# Mutational analysis of a minibinder against a Sporosarcina STAS domain-containing protein

The target is a STAS domain-containing protein from Sporosarcina, possibly represented here by one domain. Its site is a largely helical surface, rich in hydrophobic side chains, together with loops bearing acidic residues.

Target sequence: MPFLKTGLAIPIFAINTDLEILKSNDTAKSVLAGAQTILDVIEEESRPKAVMNLLRFETIKALEINALSSSGNILLADLYVAWSEENIGEVLIVEKDKAVQKVSEQLNSLRSRLNDTNFELLEAKETAEELLHENIKLSSPFIEVTDTIALIPIYGGLDKTKTELIASTLSRRAYLSEVETLILDFTAVGHIEQSGLQGLESLLKVLQLLGFSVVIAGLHPQHVQEWNDMNFTLDIRFMKSLKSAMENLLAVQQT

Starting binder, 89 residues: MIELIAALAMRLLRKGGSPESQQAVIEGLKYLIEMLKEMKAEAGSSGFSEEEKRKANFVRVMLKLMLDYSKGHPEIQRYVQEALQVLSQ

Here is the predicted structure of the unmutated complex.
Amino acid sequence: MPFLKTGLAIPIFAINTDLEILKSNDTAKSVLAGAQTILDVIEEESRPKAVMNLLRFETIKALEINALSSSGNILLADLYVAWSEENIGEVLIVEKDKAVQKVSEQLNSLRSRLNDTNFELLEAKETAEELLHENIKLSSPFIEVTDTIALIPIYGGLDKTKTELIASTLSRRAYLSEVETLILDFTAVGHIEQSGLQGLESLLKVLQLLGFSVVIAGLHPQHVQEWNDMNFTLDIRFMKSLKSAMENLLAVQQT
Amino acid sequence: MIELIAALAMRLLRKGGSPESQQAVIEGLKYLIEMLKEMKAEAGSSGFSEEEKRKANFVRVMLKLMLDYSKGHPEIQRYVQEALQVLSQ
Repeated sequence: MPFLKTGLAIPIFAINTDLEILKSNDTAKSVLAGAQTILDVIEEESRPKAVMNLLRFETIKALEINALSSSGNILLADLYVAWSEENIGEVLIVEKDKAVQKVSEQLNSLRSRLNDTNFELLEAKETAEELLHENIKLSSPFIEVTDTIALIPIYGGLDKTKTELIASTLSRRAYLSEVETLILDFTAVGHIEQSGLQGLESLLKVLQLLGFSVVIAGLHPQHVQEWNDMNFTLDIRFMKSLKSAMENLLAVQQT
Repeated sequence: MIELIAALAMRLLRKGGSPESQQAVIEGLKYLIEMLKEMKAEAGSSGFSEEEKRKANFVRVMLKLMLDYSKGHPEIQRYVQEALQVLSQ
């Protein structure tokens, strides 16, 4: 990453979605000792705040946290993060007492060095990554219909890849949500592979164990038979259509 | 799957402490421990793949957070620490 070679006086990290540090600049290495996750550089009492915000996988602008120096001193700092389409988070930790002047000087230096073809390429790459990220979200949407109900429409075929994508989306999106009920909408599903059904069964077991109510809506009659043939042991609510599911769920909430 | 279980168990622990919620967290952690043991056994002496390492670190992050949210719940903490021990081997 070009930004890691700039010699900036601010600790900078590249992290993955598991908050593991993939790369860090020289300032981070000198100021913050041997870290495997970004939490290792965050003081213990600030860790819950940092994790809750980082796992939203959204841009963070100036989240106030306490950081740990290599000597064990506590540094009041602002945390910044931007996530790429490759699920790489660029994290900056800026000490507040020095923040404004140092950041301004480093940004001007960075702009001067990136004011060439490489800067234009980086911006184009970031734009392409944002568009790809949006397309990935459309492949496994998580649509909050109410504060407590989310809709997951399923398109095309149900295979192992699709069920893994749904699980990954849920790991990231449902974590901080107040959603209690998930509607899996099968209206547009064309065919269902055996591996997709097995993955869905595992997913449903985990969801129900851990507090979600799951409704399957719009399952075609041919797919109902395939589910029955699979010796499916879960007690799953099936609704004829998405409309029926919504009418039922909204009526229950209003009572 | 291990990522989902860890994330949802942490979510449930964060949201409240009803006895039903606490029992669900315990059952989720038991399931997570079994899956981690299976994953480790399948890896054998060659160790985790890069994908498995990434998943394990996500789960480790969730488990460390659960220690903070499970103060006052010694049974939950015991299972969280058992899961962390499996990951540290």

All structures and binding effects described here are computed, not measured. Each mutant is made from, and compared with, the best binder so far, called the working design.

## The first helix and its adjoining loops

The binder bearing E3K is predicted to engage the target far less tightly than the starting design does. Binder Glu3 lies near target Asp18, so reversing its charge might relieve repulsion, yet the mutant cannot be placed reliably on the target. The contacts do not explain the loss.

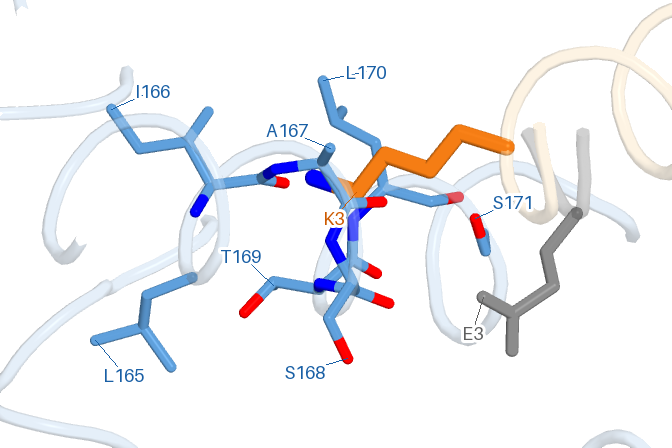
E3K overlaid on the earlier pose, with the old side chain gray, the new one orange and target residues Leu165 to Ser171 blue. Dashes in these pictures mark polar contacts in a single prediction; the text goes by what most predictions agree on, which may be fewer bonds.

Where R11V is made, computed affinity falls steeply. Binder Arg11 hydrogen-bonds to the backbone of target Ala174, Ser177 and Val179 and rests against Tyr175 and Phe212. Valine has neither the reach nor the side-chain donors for this, which probably explains why no dependable complex emerges.

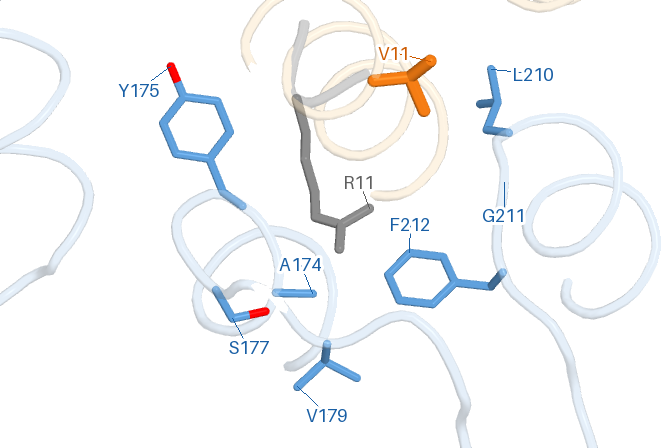
R11V overlaid on the earlier pose, near target Ala174, Tyr175, Ser177, Val179 and Phe212.

G16S leaves the binder's modelled hold on the target much looser. Binder Gly16, in a loop, makes no lasting target contact, and the mutant's placement is uncertain. The loop may need a backbone conformation that glycine adopts more easily than serine.

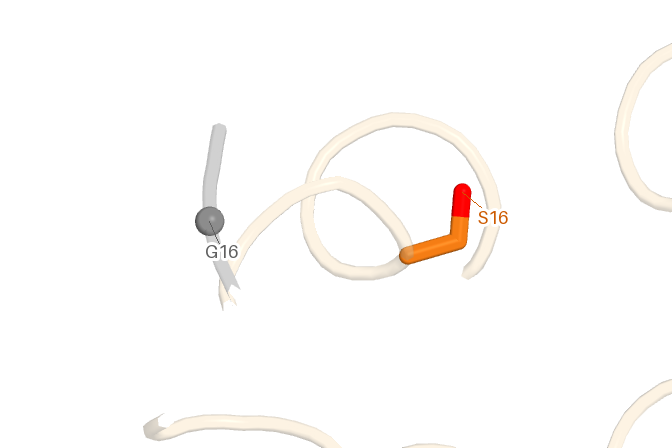
G16S overlaid on the earlier pose, with no target residue close enough to draw.

The M10E mutant is predicted to bind far more weakly than the working design. Binder Met10 lies against target Tyr175, whereas the glutamate version finds no well-defined position. Trading a nonpolar contact for a charge may be costly in this background.

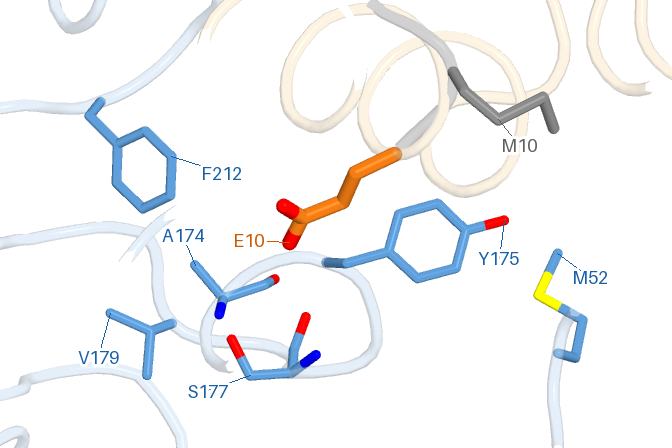
M10E overlaid on the earlier pose, near target Met52, Ala174 and Tyr175.

With K15Y, expected affinity drops sharply. Binder Lys15 has no persistent partner in the starting complex, and the tyrosine mutant gives no trustworthy arrangement, so the contacts leave the cause open.

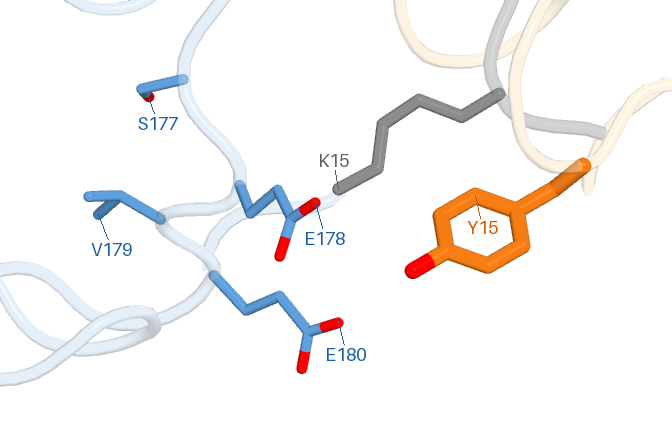
K15Y overlaid on the earlier pose, beside target Ser177 to Glu180.

M1K greatly loosens the predicted hold. Binder Met1, just ahead of the first helix, sits against target Ser202, Leu203 and Val206; with lysine, the binding mode is unresolved. A charged tip plausibly suits this mostly nonpolar patch poorly.

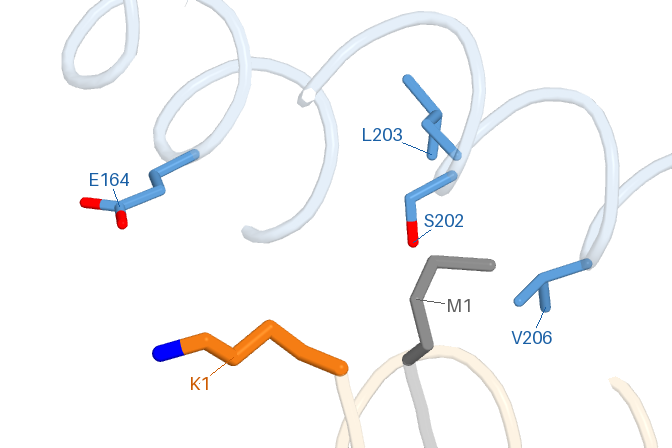
M1K with target Glu164, Ser202, Leu203 and Val206.

The binder bearing R14Q is modelled as engaging the target much less tightly. Binder Arg14 contacts target Met52 and Leu176 and hydrogen-bonds to the backbone of Tyr175. Glutamine may be too short to span these partners, although the mutant's geometry is too uncertain to tell.

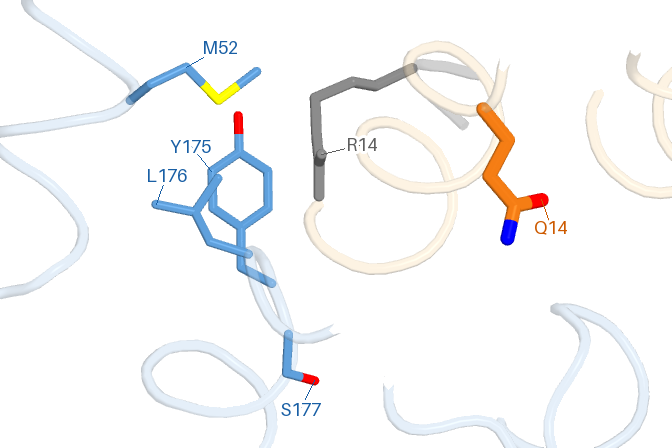
R14Q overlaid on the earlier pose, near target Met52, Tyr175 and Leu176.

Where R14D is made, predicted affinity also falls steeply, again without a reliable complex. Aspartate is shorter still and cannot donate the hydrogen bond. Since neutral and acidic replacements both fare badly, losing arginine seems a likelier cause than gaining negative charge. The working design remains the starting sequence.

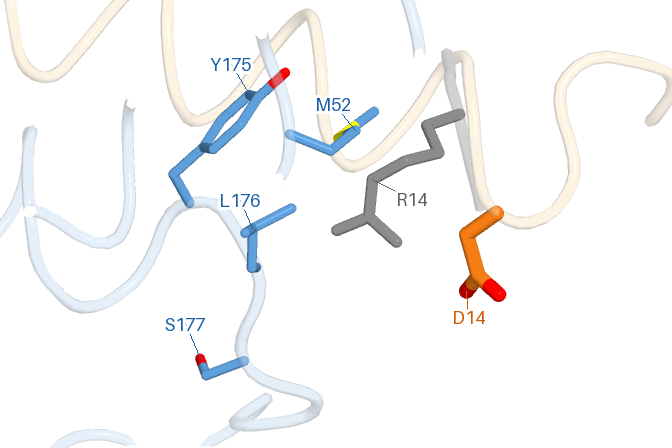
R14D overlaid on the earlier pose, near target Met52, Tyr175 and Leu176.

## Charged positions on the third helix

R54D leaves the predicted hold tighter and is carried forward. Binder Arg54 only grazes target Asn16, Asp18 and Glu20, and the aspartate keeps no regular target contact. These contacts do not explain the gain, and charge alone would favor arginine beside two acidic residues.

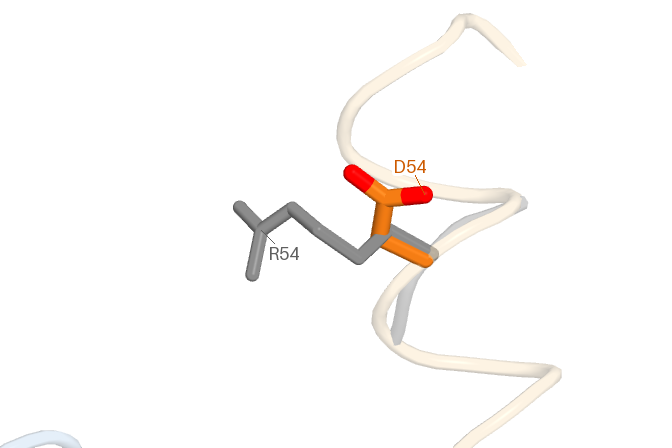
R54D, with the old binder overlaid on the new pose and no target residue close enough to draw.

The binder bearing D68T is expected to engage the target less tightly than the new working design does, and is set aside. Binder Asp68, initially near the like-charged target Glu44, forms a salt bridge with target Arg47 in the R54D background. Neutral threonine merely brushes that arginine, so the lost ion pair is the probable cost.

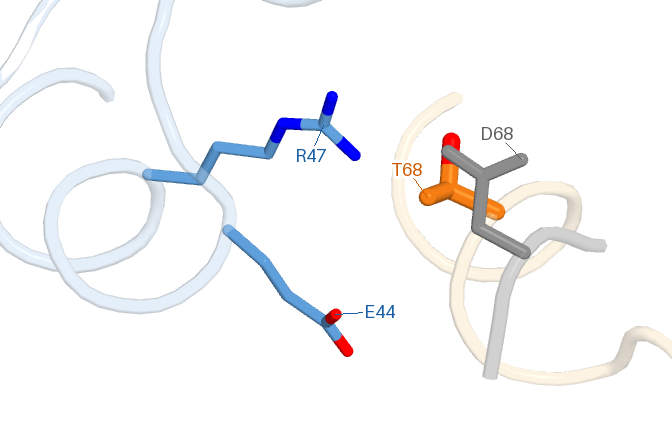
D68T with target Glu44 and Arg47.

## The surface around target Leu210 and Tyr175

Where L12R is made, computed affinity climbs, and the mutation joins R54D in the working design. On the first helix, binder Arg12 lies against target Leu210 as leucine did, presumably through its aliphatic stem. Elsewhere, binder Arg14 gains a hydrogen bond to target Tyr175, binder Lys15 a salt bridge with target Glu178, and binder Val61 a contact with target Asp18. The benefit may therefore come from an adjustment across the interface.

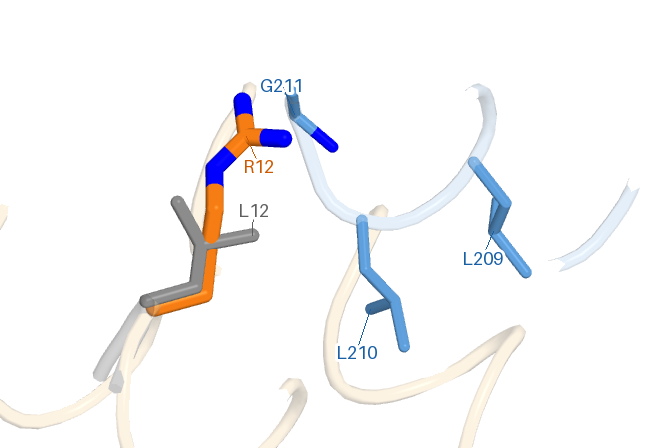
L12R with target Leu209, Leu210 and Gly211.

M10E/A24H tightens the modelled hold, and both mutations are kept. Binder Glu10 retains methionine's contact with target Tyr175 and adds a hydrogen bond to it. On the second helix, binder Ala24 scarcely reaches target Leu209 and Leu210, whereas histidine settles against both and Gly211, and hydrogen-bonds to the Leu209 backbone. Binder Arg11 and Arg12 gain salt bridges with target Glu180, and binder Leu8 meets target Ala174, while binder Arg14 loses its hydrogen bonds to target Tyr175.

Neither mutation can be credited individually. M10E alone was strongly unfavorable in the starting design, so either the altered background accommodates it or A24H outweighs its cost.

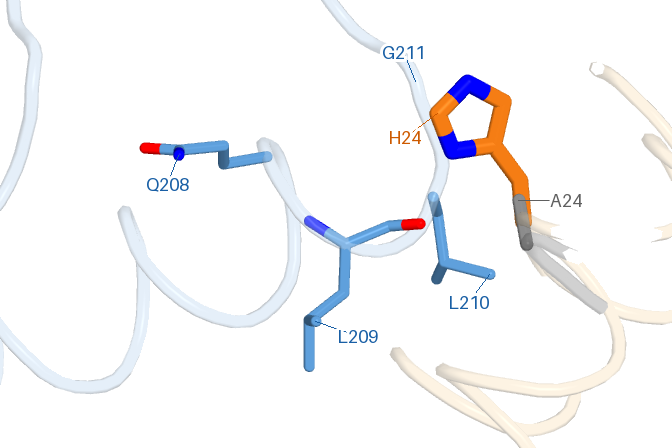
A24H with target Gln208, Leu209, Leu210 and Gly211.

## The N-terminal turns of the first helix

The binder bearing E3P is predicted to engage the target about as tightly as the working design does, and is not adopted. Glutamate and proline both make only glancing contact with target Ser171, and proline is often tolerated in a helix's first turn. Glutamate thus appears dispensable here, suggesting that the E3K result reflects lysine itself or the earlier background.

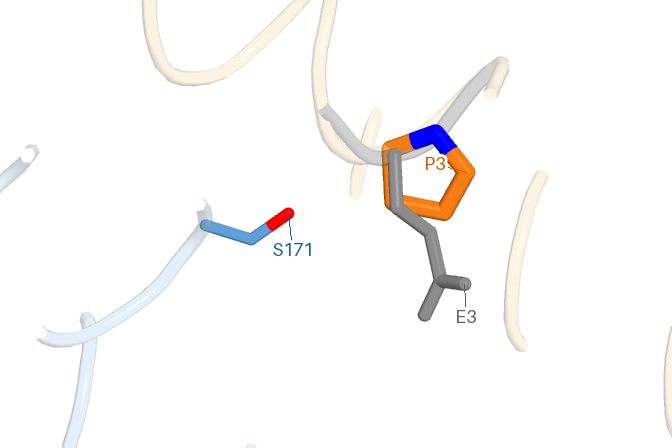
E3P with target Ser171.

Where L8F is made, predicted affinity slips, and leucine stays. Binder Leu8 fits against target Ala174, Leu210 and Phe212. Phenylalanine keeps these partners and adds target Leu170 and Tyr175, while binder Arg12 gains packing against target Leu210 and Gly211. However, binder Leu4 loses target Ala167. The larger ring may displace the helix, so that more contacts amount to a poorer fit.

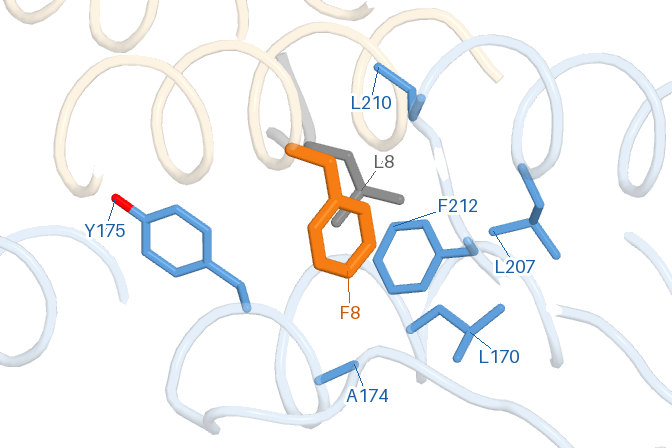
L8F with target Leu170, Ala174, Tyr175, Leu207, Leu210 and Phe212.

L4W leaves the computed hold about as it was and is not retained. Binder Leu4 contacts target Ala167, Leu170 and Val206, with a backbone hydrogen bond to Ser171. Tryptophan instead lies against target Met52, Ser168, Ser171 and Arg172. Binder Leu8 exchanges target Ala174 for Tyr175, and binder Arg11 picks up that alanine, while binder Ala7 and Glu27 lose target Ser171 and Leu209, respectively. Gains and losses apparently balance.

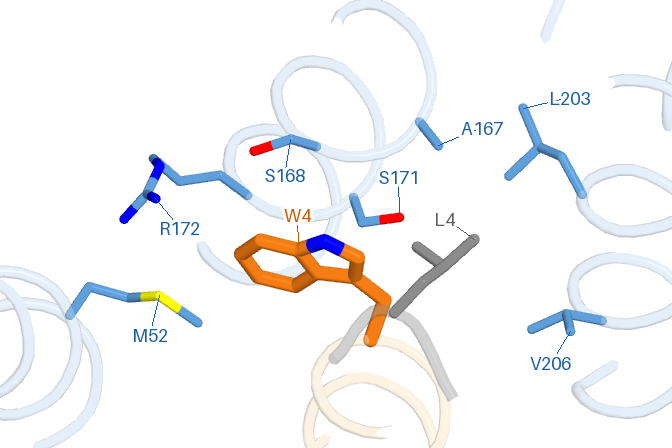
L4W with target Met52, Ala167, Ser168, Ser171, Arg172 and Val206.

## The loop at target Asp18

The R60A mutant is expected to bind about as tightly as the working design, which stays unchanged. Binder Arg60, on the third helix, forms a salt bridge with target Asp18, whereas alanine has no stable partner. Binder Lys15 meanwhile gains a hydrogen bond to the backbone of target Ser177. The bridge may contribute little, or the new bond may compensate.

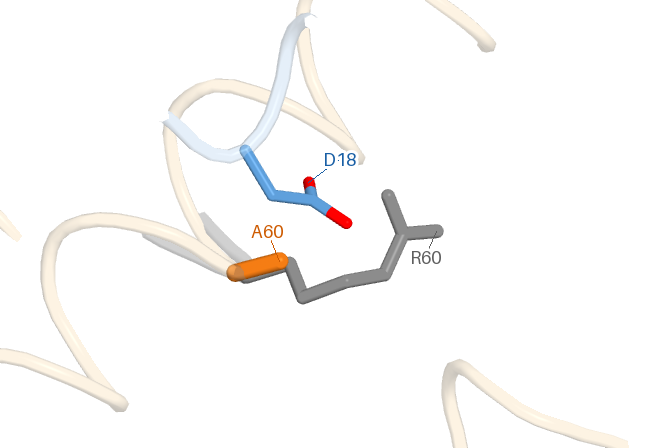
R60A with target Asp18.

## The interface as a whole

The best design carries M10E/L12R/A24H/R54D and is predicted to bind far better than the starting design.

Final sequence: MIELIAALAERRLRKGGSPESQQHVIEGLKYLIEMLKEMKAEAGSSGFSEEEKDKANFVRVMLKLMLDYSKGHPEIQRYVQEALQVLSQ

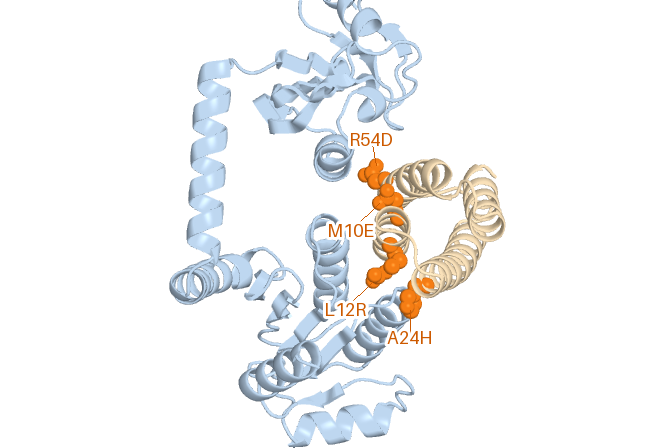
The final complex, with the target pale blue, the binder pale orange and the side chains changed by M10E/L12R/A24H/R54D as orange spheres.

The predictions favor a binder that covers the target's hydrophobic surface, including Leu203, Val206, Leu210 and Phe212, with nonpolar side chains at positions 1, 4, 5 and 8. Position 4 tolerates tryptophan, whereas position 8 prefers leucine to phenylalanine. Binder Arg11 appears to be a central anchor, donating hydrogen bonds to the target backbone, and with binder Arg12 and Lys15 it complements target Glu178 and Glu180. Binder Glu10 and His24, favored as a pair, combine packing with hydrogen bonds at target Tyr175 and Leu209. On the third helix, aspartate is preferred at position 68, opposite target Arg47, and for unclear reasons at position 54.

The predictions disfavor shortening binder Arg11 or Arg14, placing lysine at position 1 or 3, and making K15Y, G16S or M10E alone, at least in the starting background. They also caution against judging by contacts alone, since added packing can lower computed affinity and a salt bridge can be lost at little cost.